The target is an antibiotic biosynthesis monooxygenase family protein from Actinomycetes.

Target sequence: MRRRVVDEEEMPVVVFVNKLILTGSPEELEAAYAEVAEFMLTQPGLVRFQFVRSLEHPEVYFNIAEWEDKESLDRSLADPEFHARVSRVFPLIKGDPHVTTVIQRGAPAQV

Starting nanobody, numbered sequentially along the chain: EVQLVESGGGVVQPGGSLRLSCVASRISIEDIDIAWYRQTPGNQRDWLATIMNNGITVYADSVKGRFTVSRDNAKNTVYLQMNSLRPEDTALYYCRDFWYSYWGQGTLVTVSS

Here is the predicted structure of the unmutated complex.
Amino acid sequence: MRRRVVDEEEMPVVVFVNKLILTGSPEELEAAYAEVAEFMLTQPGLVRFQFVRSLEHPEVYFNIAEWEDKESLDRSLADPEFHARVSRVFPLIKGDPHVTTVIQRGAPAQV
Amino acid sequence: EVQLVESGGGVVQPGGSLRLSCVASRISIEDIDIAWYRQTPGNQRDWLATIMNNGITVYADSVKGRFTVSRDNAKNTVYLQMNSLRPEDTALYYCRDFWYSYWGQGTLVTVSS
Repeated sequence: MRRRVVDEEEMPVVVFVNKLILTGSPEELEAAYAEVAEFMLTQPGLVRFQFVRSLEHPEVYFNIAEWEDKESLDRSLADPEFHARVSRVFPLIKGDPHVTTVIQRGAPAQV
Repeated sequence: EVQLVESGGGVVQPGGSLRLSCVASRISIEDIDIAWYRQTPGNQRDWLATIMNNGITVYADSVKGRFTVSRDNAKNTVYLQMNSLRPEDTALYYCRDFWYSYWGQGTLVTVSS
């Protein structure tokens, strides 16, 4: 009887992308967001994030956060500390969050 | 446009119970995370609880053990069951999509003898 080989798959990286349209003060948003980021930086599975602001449309921000897998993202989003901190952000913005997978990844070739 | 409408507020005595409803339209509650907040005059809105689209529930320490969030998918409704109510629970209560900044009118809960 042929033994079945169990494939070990790396869990796919996920990228959380949230478009935030400012409805309040940018200074208040950036300060409140820093408190959320402080929590997220302690979370197992966060690879990196960028909180960025549109140059052409200064009312538009994005959070772009890479996580090792969906489970680590979901665990962090279910943490009461996340909910408490982010509740100071959400009154200041209109959000449009997306959990995404990486379709292409690249960097310039090195000689 | 997604709408979430709060109802079920009223006057109750200390130690009493009340169930608030949050009825969604134009979206299934299984596709969004829904959070409950409350506000007293002159203060910011306080986060109380969230039911996430996957069914996980999260509570603020101030209400854990007394308040329970649940949902009825057939009625497209989220509930906030409030037990052992105290005078300090008197507030205007809101539900909203956790990720969206829209606020409804709220439903008033008054706890007094």

Every structure and binding outcome described here is computed rather than measured.

## Mutant 1: positions 59 and 100

What happens when the nanobody takes the swaps p.Tyr59Thr and p.Tyr100Ser? Tyr59 grazes target Pro80, while Tyr100 lies against target Lys94 and hydrogen-bonds to it.

Prediction: Predicted binding is far weaker, and no reliable complex emerges. Serine may be too short to reach Lys94. The starting design remains the parent sequence.

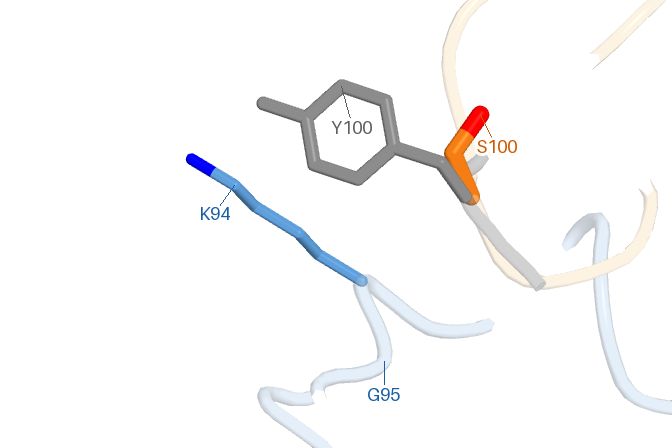
The p.Tyr100Ser swap overlaid on the parent's pose, with the old side chain gray, the new one orange, and target Lys94 and Gly95 blue. These views use one predicted model apiece and draw its polar contacts as dashes; the discussion ignores those that don't recur across predictions.

## Mutant 2: positions 52 and 58

How do p.Met52Ile and p.Val58His fare in the CDR2 loop? Met52 touches target Leu77 and Ala78, and Val58 meets target Ala78, Pro80 and His83.

Prediction: This mutant is far inferior by the score, and its placement is uncertain. Branched isoleucine or larger, more polar histidine may fit this helical surface poorly.

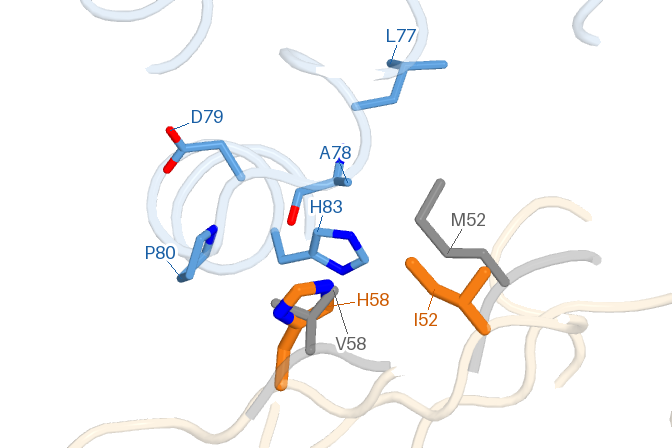
The p.Val58His and p.Met52Ile swaps near target Leu77, Ala78, Pro80 and His83.

## Mutant 3: positions 56 and 98

What do p.Ile56Val and p.Phe98Tyr do? Ile56 only brushes target Ala78, whereas Phe98, in CDR3, nestles among target Phe82, His83, Val86 and Phe90.

Prediction: The pair comes out far behind in the prediction, without a dependable pose. Burying tyrosine's hydroxyl in a largely hydrophobic patch could be costly.

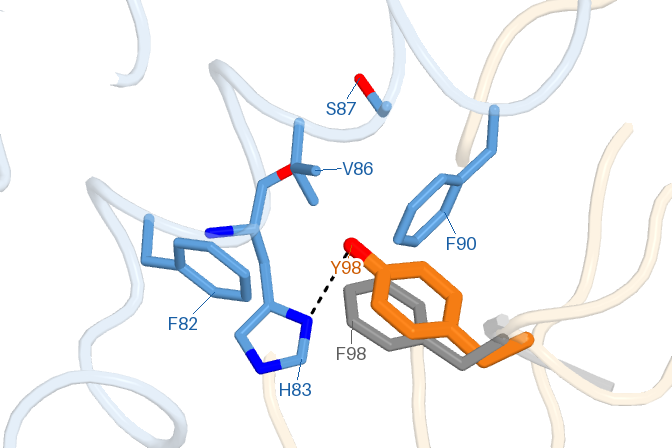
The p.Phe98Tyr swap with target Phe82, His83, Val86 and Phe90.

## Mutant 4: two leucines

What about p.Val58Leu with p.Phe98Leu? Both original residues touch target His83, Val58 on the Pro80 side and Phe98 toward Phe90.

Prediction: Modelled binding is much weaker, with no trustworthy contacts to inspect. Both sites stay hydrophobic, which suggests that shape matters too.

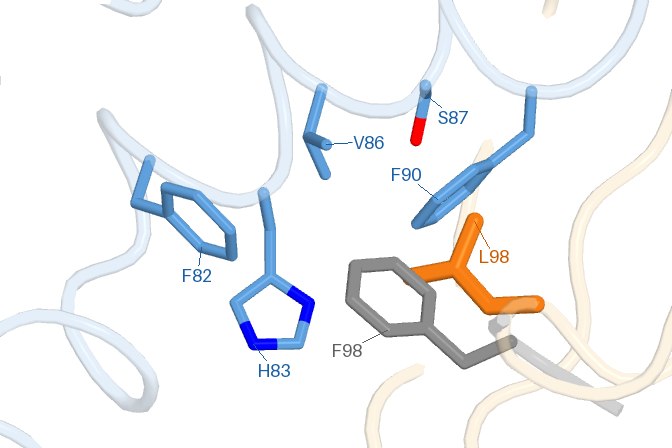
The p.Phe98Leu swap beside target Phe82, His83, Val86 and Phe90.

## Mutant 5: positions 52 and 98

How does p.Met52Trp combine with p.Phe98Tyr? Met52 rests on target Leu77 and Ala78, and Phe98 on the target patch between Phe82 and Phe90.

Prediction: By the score, the combination is far inferior. It cannot be placed reliably, so crowding by the larger side chains is only a guess.

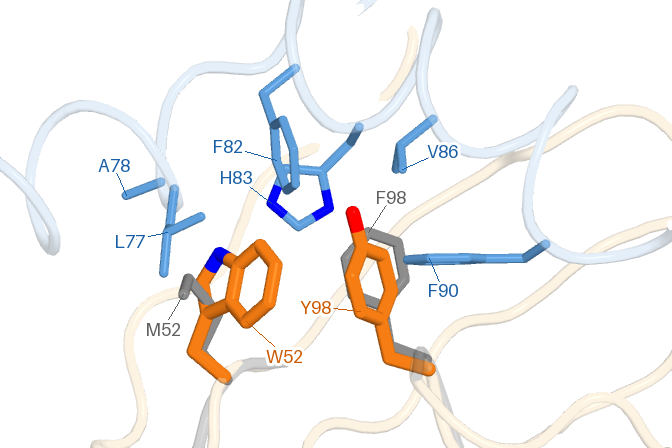
The p.Phe98Tyr and p.Met52Trp swaps overlaid on the parent's pose, near target Leu77, Ala78, His83 and Phe90.

## Mutant 6: positions 54 and 100

What follows from p.Asn54Ser and p.Tyr100Arg? Asn54 has no consistent target contact, and Tyr100 leans on target Lys94, forming a hydrogen bond.

Prediction: Predicted binding is far stronger, and both swaps enter the parent sequence. Arg100 lies against target Pro97 and hydrogen-bonds to its backbone. Nanobody Tyr37 and Tyr102 gain contacts with target Ser87 and Lys94, respectively, while Val58 leaves target Ala78. Ser54 still lacks a steady partner, so arginine's long, hydrogen-donating side chain is a plausible explanation, though neither swap is tested alone.

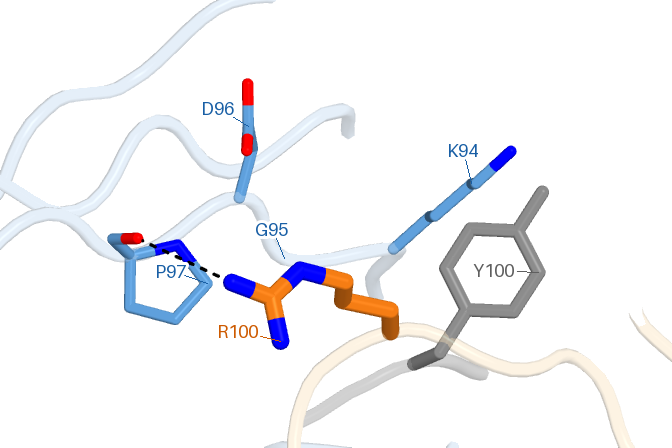
The p.Tyr100Arg swap alongside target Lys94 through Pro97.

## Mutant 7: positions 50 and 58

How does the new parent respond to p.Thr50Ser and p.Val58Arg? Thr50 touches and hydrogen-bonds to target His83, and Val58 contacts target Pro80 and His83.

Prediction: The mutant comes out far behind in the prediction. Ser50 keeps the hydrogen bond but loses the packing, and Arg58 meets target Ala78 instead. Thinner coverage of His83 may contribute, as may repulsion between nanobody Asp33 and target Asp74, now close together.

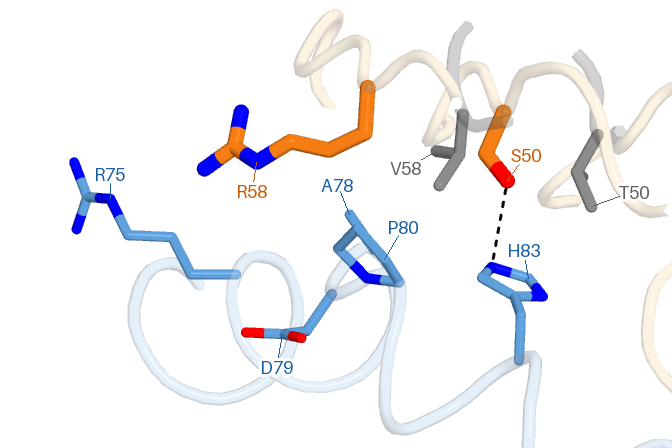
The p.Val58Arg and p.Thr50Ser swaps near target Ala78, Pro80 and His83.

## Mutant 8: two isoleucines

What is the effect of p.Trp99Ile and p.Arg100Ile? Trp99 spans target Phe16, Leu77, Phe82, Phe90 and Pro97, and its backbone hydrogen-bonds to that of target Gly95. Arg100 also engages Pro97.

Prediction: Computed binding is far weaker, with no convincing pose. Isoleucine probably cannot cover tryptophan's broad footprint, and it lacks arginine's side-chain donors.

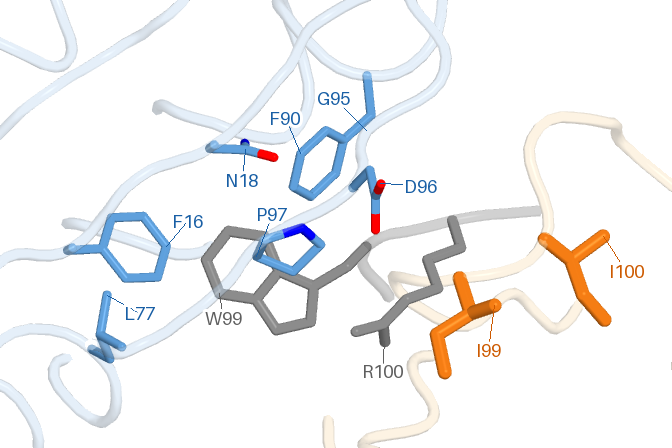
The p.Trp99Ile and p.Arg100Ile swaps overlaid on the parent's pose, with target Phe16, Leu77, Phe90 and Pro97.

## Mutant 9: positions 52 and 96

Do p.Met52Leu and p.Arg96Lys make a difference? Met52 sits on target Ala78, and Arg96 skims target Phe90.

Prediction: The result is inferior by the score. The nanobody docks differently, with Leu52 against target Ser87 and Phe90, and Lys96 hydrogen-bonded to the backbone of target Pro97. Even conservative swaps can apparently unsettle the parent's arrangement.

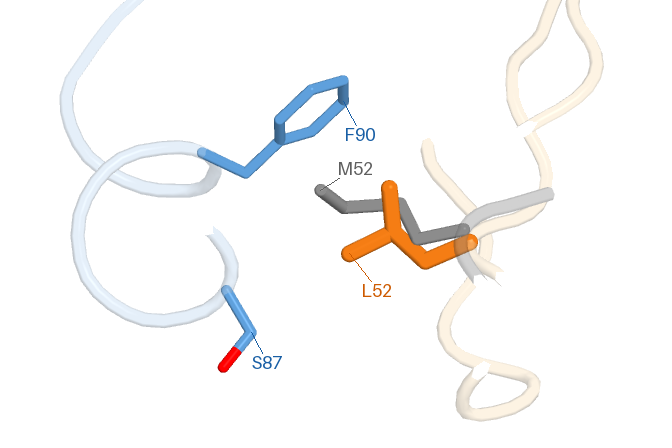
The p.Met52Leu swap near target Ser87 and Phe90, with the parent overlaid on the new pose.

## Mutant 10: moving a hydroxyl

What comes of p.Tyr59Phe with p.Phe98Tyr? Tyr59 lightly touches target Pro80, and Phe98 contacts target Phe82, His83, Val86 and Phe90.

Prediction: Expected binding is much weaker. Phe59 still grazes Pro80. Tyr98 hydrogen-bonds to His83 but loses Phe82 and Val86, and nanobody Thr50 loses its own bond to His83. The new hydroxyl may compete with an existing interaction while displacing the ring.

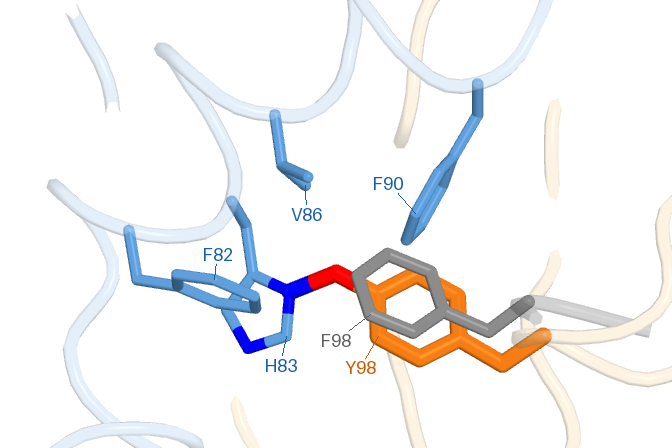
The p.Phe98Tyr swap among target Phe82, His83, Val86 and Phe90.

## Mutant 11: positions 98 and 102

How do p.Phe98Leu and p.Tyr102Leu compare with the parent? They replace rings lying against the target's Phe90 patch and Lys94, respectively.

Prediction: They come out far behind in the prediction, leaving the pose unresolved. Lost aromatic surface at either site could be responsible.

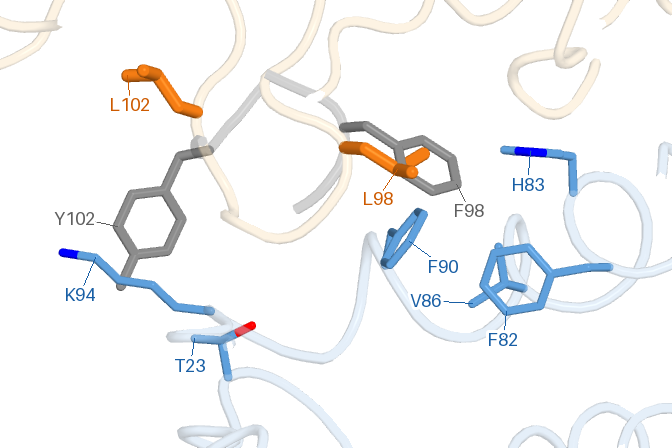
The p.Phe98Leu and p.Tyr102Leu swaps with target His83, Phe90 and Lys94.

## Mutant 12: positions 96 and 98

What if p.Arg96Asn accompanies p.Phe98Leu? Arg96 just reaches target Phe90, part of the patch that Phe98 covers.

Prediction: Predicted binding is weaker. Asn96 has no lasting contact, and Leu98 keeps target His83 and Phe90 but loses Phe82 and Val86. Nanobody Ser101 gains a hydrogen bond to the backbone of target Ile93, apparently too little to offset the reduced packing.

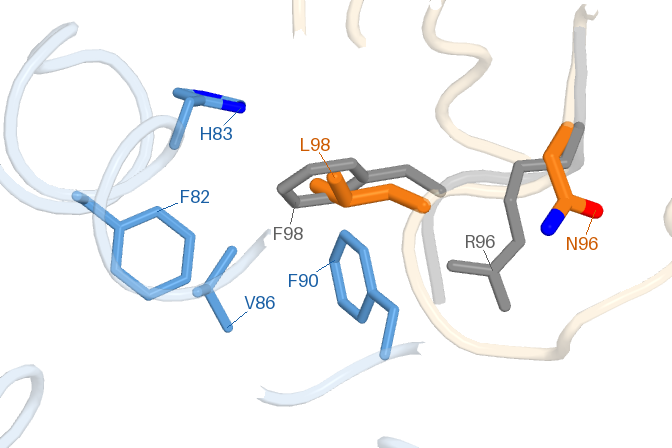
The p.Phe98Leu and p.Arg96Asn swaps near target Phe82, His83, Val86 and Phe90.

## Mutant 13: positions 100 and 102

Where do p.Arg100Trp and p.Tyr102Arg lead? Arg100 bonds to the backbone of target Pro97, while Tyr102 rests against target Lys94.

Prediction: The score rates this mutant far inferior. Trp100 contacts Lys94 instead of Pro97, and Arg102 finds no steady partner. Nanobody Tyr37 also loses target Ser87, so the swaps seem to undo the contacts gained in mutant 6.

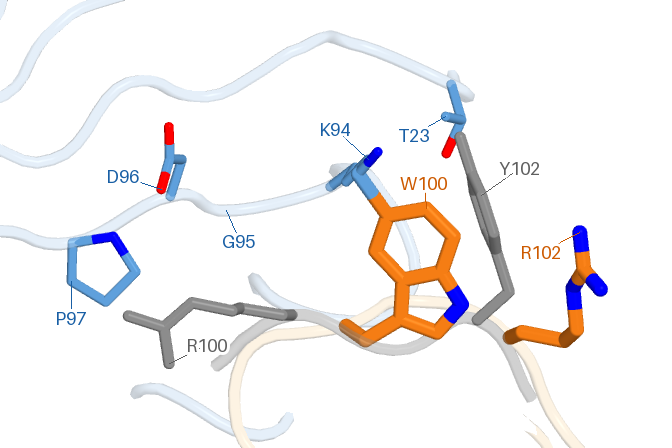
The p.Arg100Trp and p.Tyr102Arg swaps beside target Lys94 through Pro97.

## Mutant 14: tryptophan and lysine

What changes with p.Phe98Trp and p.Arg100Lys? Phe98 occupies the target's Phe90 patch, and Arg100 holds target Pro97.

Prediction: Modelled binding is far weaker, and no pose is credible. Aromatic character and positive charge are both preserved, so side-chain geometry is a likely issue.

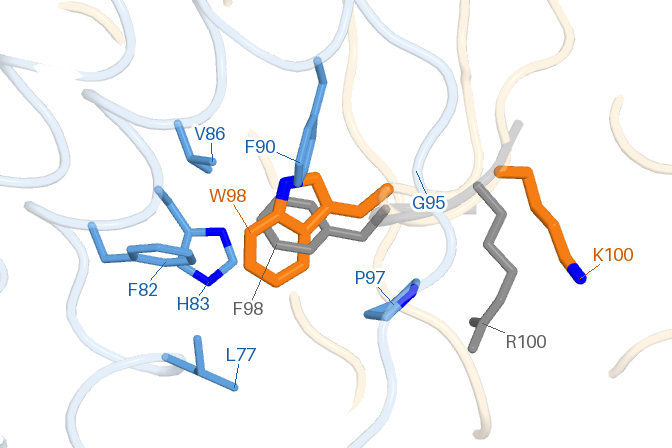
The p.Phe98Trp and p.Arg100Lys swaps with target Phe82, His83, Phe90 and Pro97.

## Mutant 15: positions 59 and 98

How do p.Tyr59Leu and p.Phe98Trp perform? Tyr59 brushes target Pro80, and Phe98 meets target Phe82, His83, Val86 and Phe90.

Prediction: In the prediction, they come out far behind. Leu59 has no regular contact, Trp98 misses Phe82, and nanobody Tyr37 and Trp47 lose target Ser87 and Pro80, respectively. The larger ring may nudge the framework away.

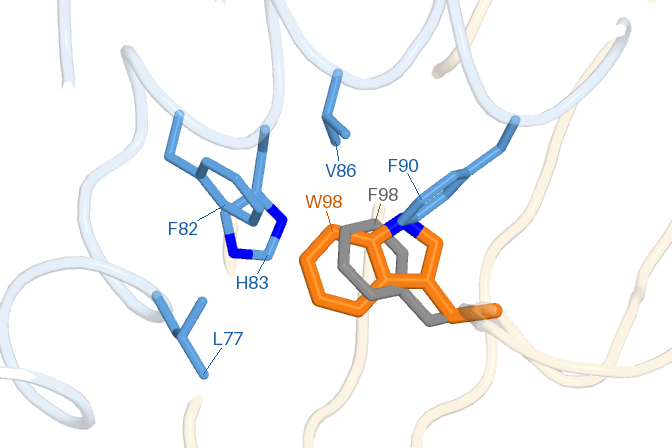
The p.Phe98Trp swap near target Phe82, His83, Val86 and Phe90.

## Mutant 16: leucine and asparagine

What results from p.Phe98Leu and p.Arg100Asn? The original residues contact the target's Phe90 patch and Pro97, respectively.

Prediction: This pair is far inferior by the score and yields no reliable complex. Both replacements are smaller and may fall short of their partners.

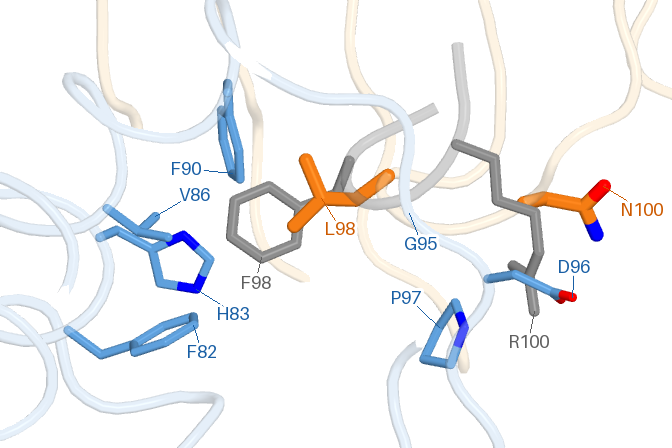
The p.Phe98Leu and p.Arg100Asn swaps with target Phe82, Phe90 and Pro97.

## Mutant 17: proline and aspartate

How do p.Arg100Pro and p.Tyr102Asp play out? Arg100 hydrogen-bonds to target Pro97, and Tyr102 touches target Lys94.

Prediction: Computed binding is weaker, although Asp102 forms a salt bridge with Lys94. Pro100 meets target Phe90 and Ile93, with a backbone hydrogen bond to target Gly95. The pose shifts and nanobody Trp47 loses target Pro80 and His83, which may outweigh those gains.

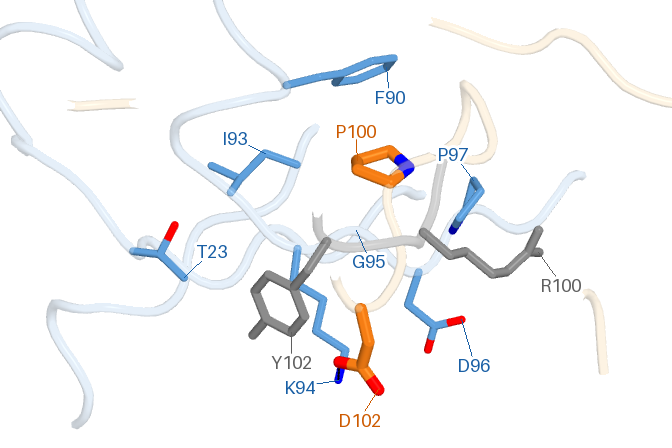
The p.Arg100Pro and p.Tyr102Asp swaps near target Phe90, Ile93, Lys94 and Gly95.

## Mutant 18: positions 32 and 101

What do p.Ile32Val and p.Ser101Gly bring? Neither original residue contacts the target consistently.

Prediction: The mutant comes out ahead in the prediction, and both swaps are kept. Val32 makes no steady contact, while the Gly101 backbone hydrogen-bonds to target Lys94. Nanobody Arg96 settles against target Phe90, although Arg100 loses its hydrogen bond to target Pro97 and Tyr102 leaves Lys94. Glycine's flexibility may help the loop adjust, but an indirect effect of Val32 is also possible.

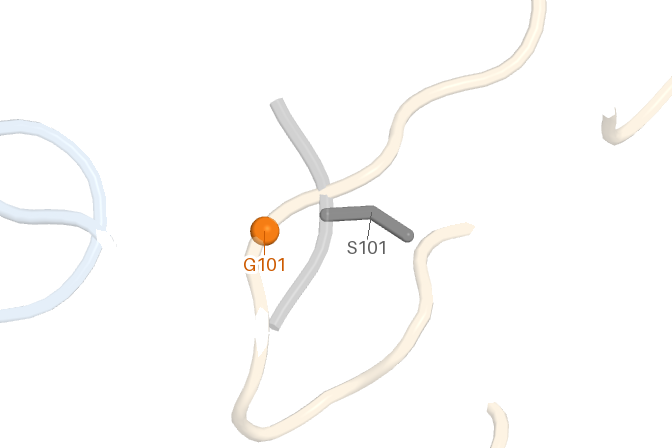
The p.Ser101Gly swap, with no target residue close enough to be drawn.

## What this target wants

The best design carries p.Ile32Val, p.Asn54Ser, p.Tyr100Arg and p.Ser101Gly. Its predicted binding is far stronger than the starting nanobody's, and its interface is modelled with confidence.

Final sequence: EVQLVESGGGVVQPGGSLRLSCVASRISIEDVDIAWYRQTPGNQRDWLATIMNSGITVYADSVKGRFTVSRDNAKNTVYLQMNSLRPEDTALYYCRDFWRGYWGQGTLVTVSS

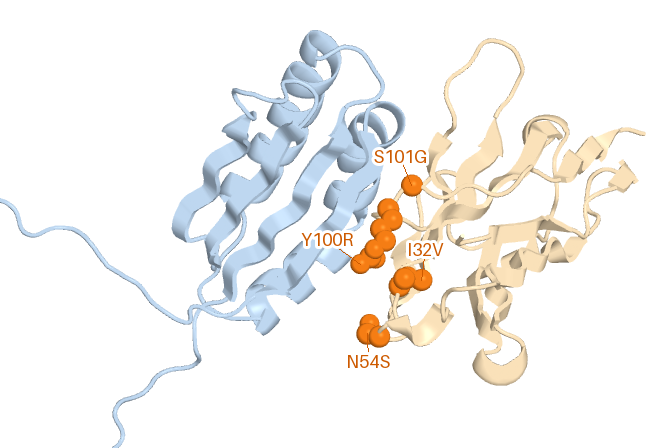
The whole final complex, with the target pale blue, the nanobody pale orange, and side chains that differ from the start as orange spheres.

The predictions favor an aromatic core in CDR3: Phe98 against target His83, Val86 and Phe90, and Trp99 across target Phe16, Leu77, Phe82, Phe90 and Pro97. Next to these, they favor Arg100 lying against Pro97 and Gly101 offering its backbone to target Lys94. The arginine's hydrogen bond appears dispensable.

Along the target's helices, the favored nanobody keeps small, polar Thr50 bonded to target His83 and Tyr37 bonded to target Ser87. Its hydrophobic Trp47, Met52 and Val58 cover the neighboring surface from target Leu77 to Ser87.

The predictions argue against leucine, tyrosine or tryptophan at nanobody position 98, and against larger residues at 58. Every such mutant falls behind, though each carries a second swap. They also discourage trading established packing for a new hydrogen bond or salt bridge.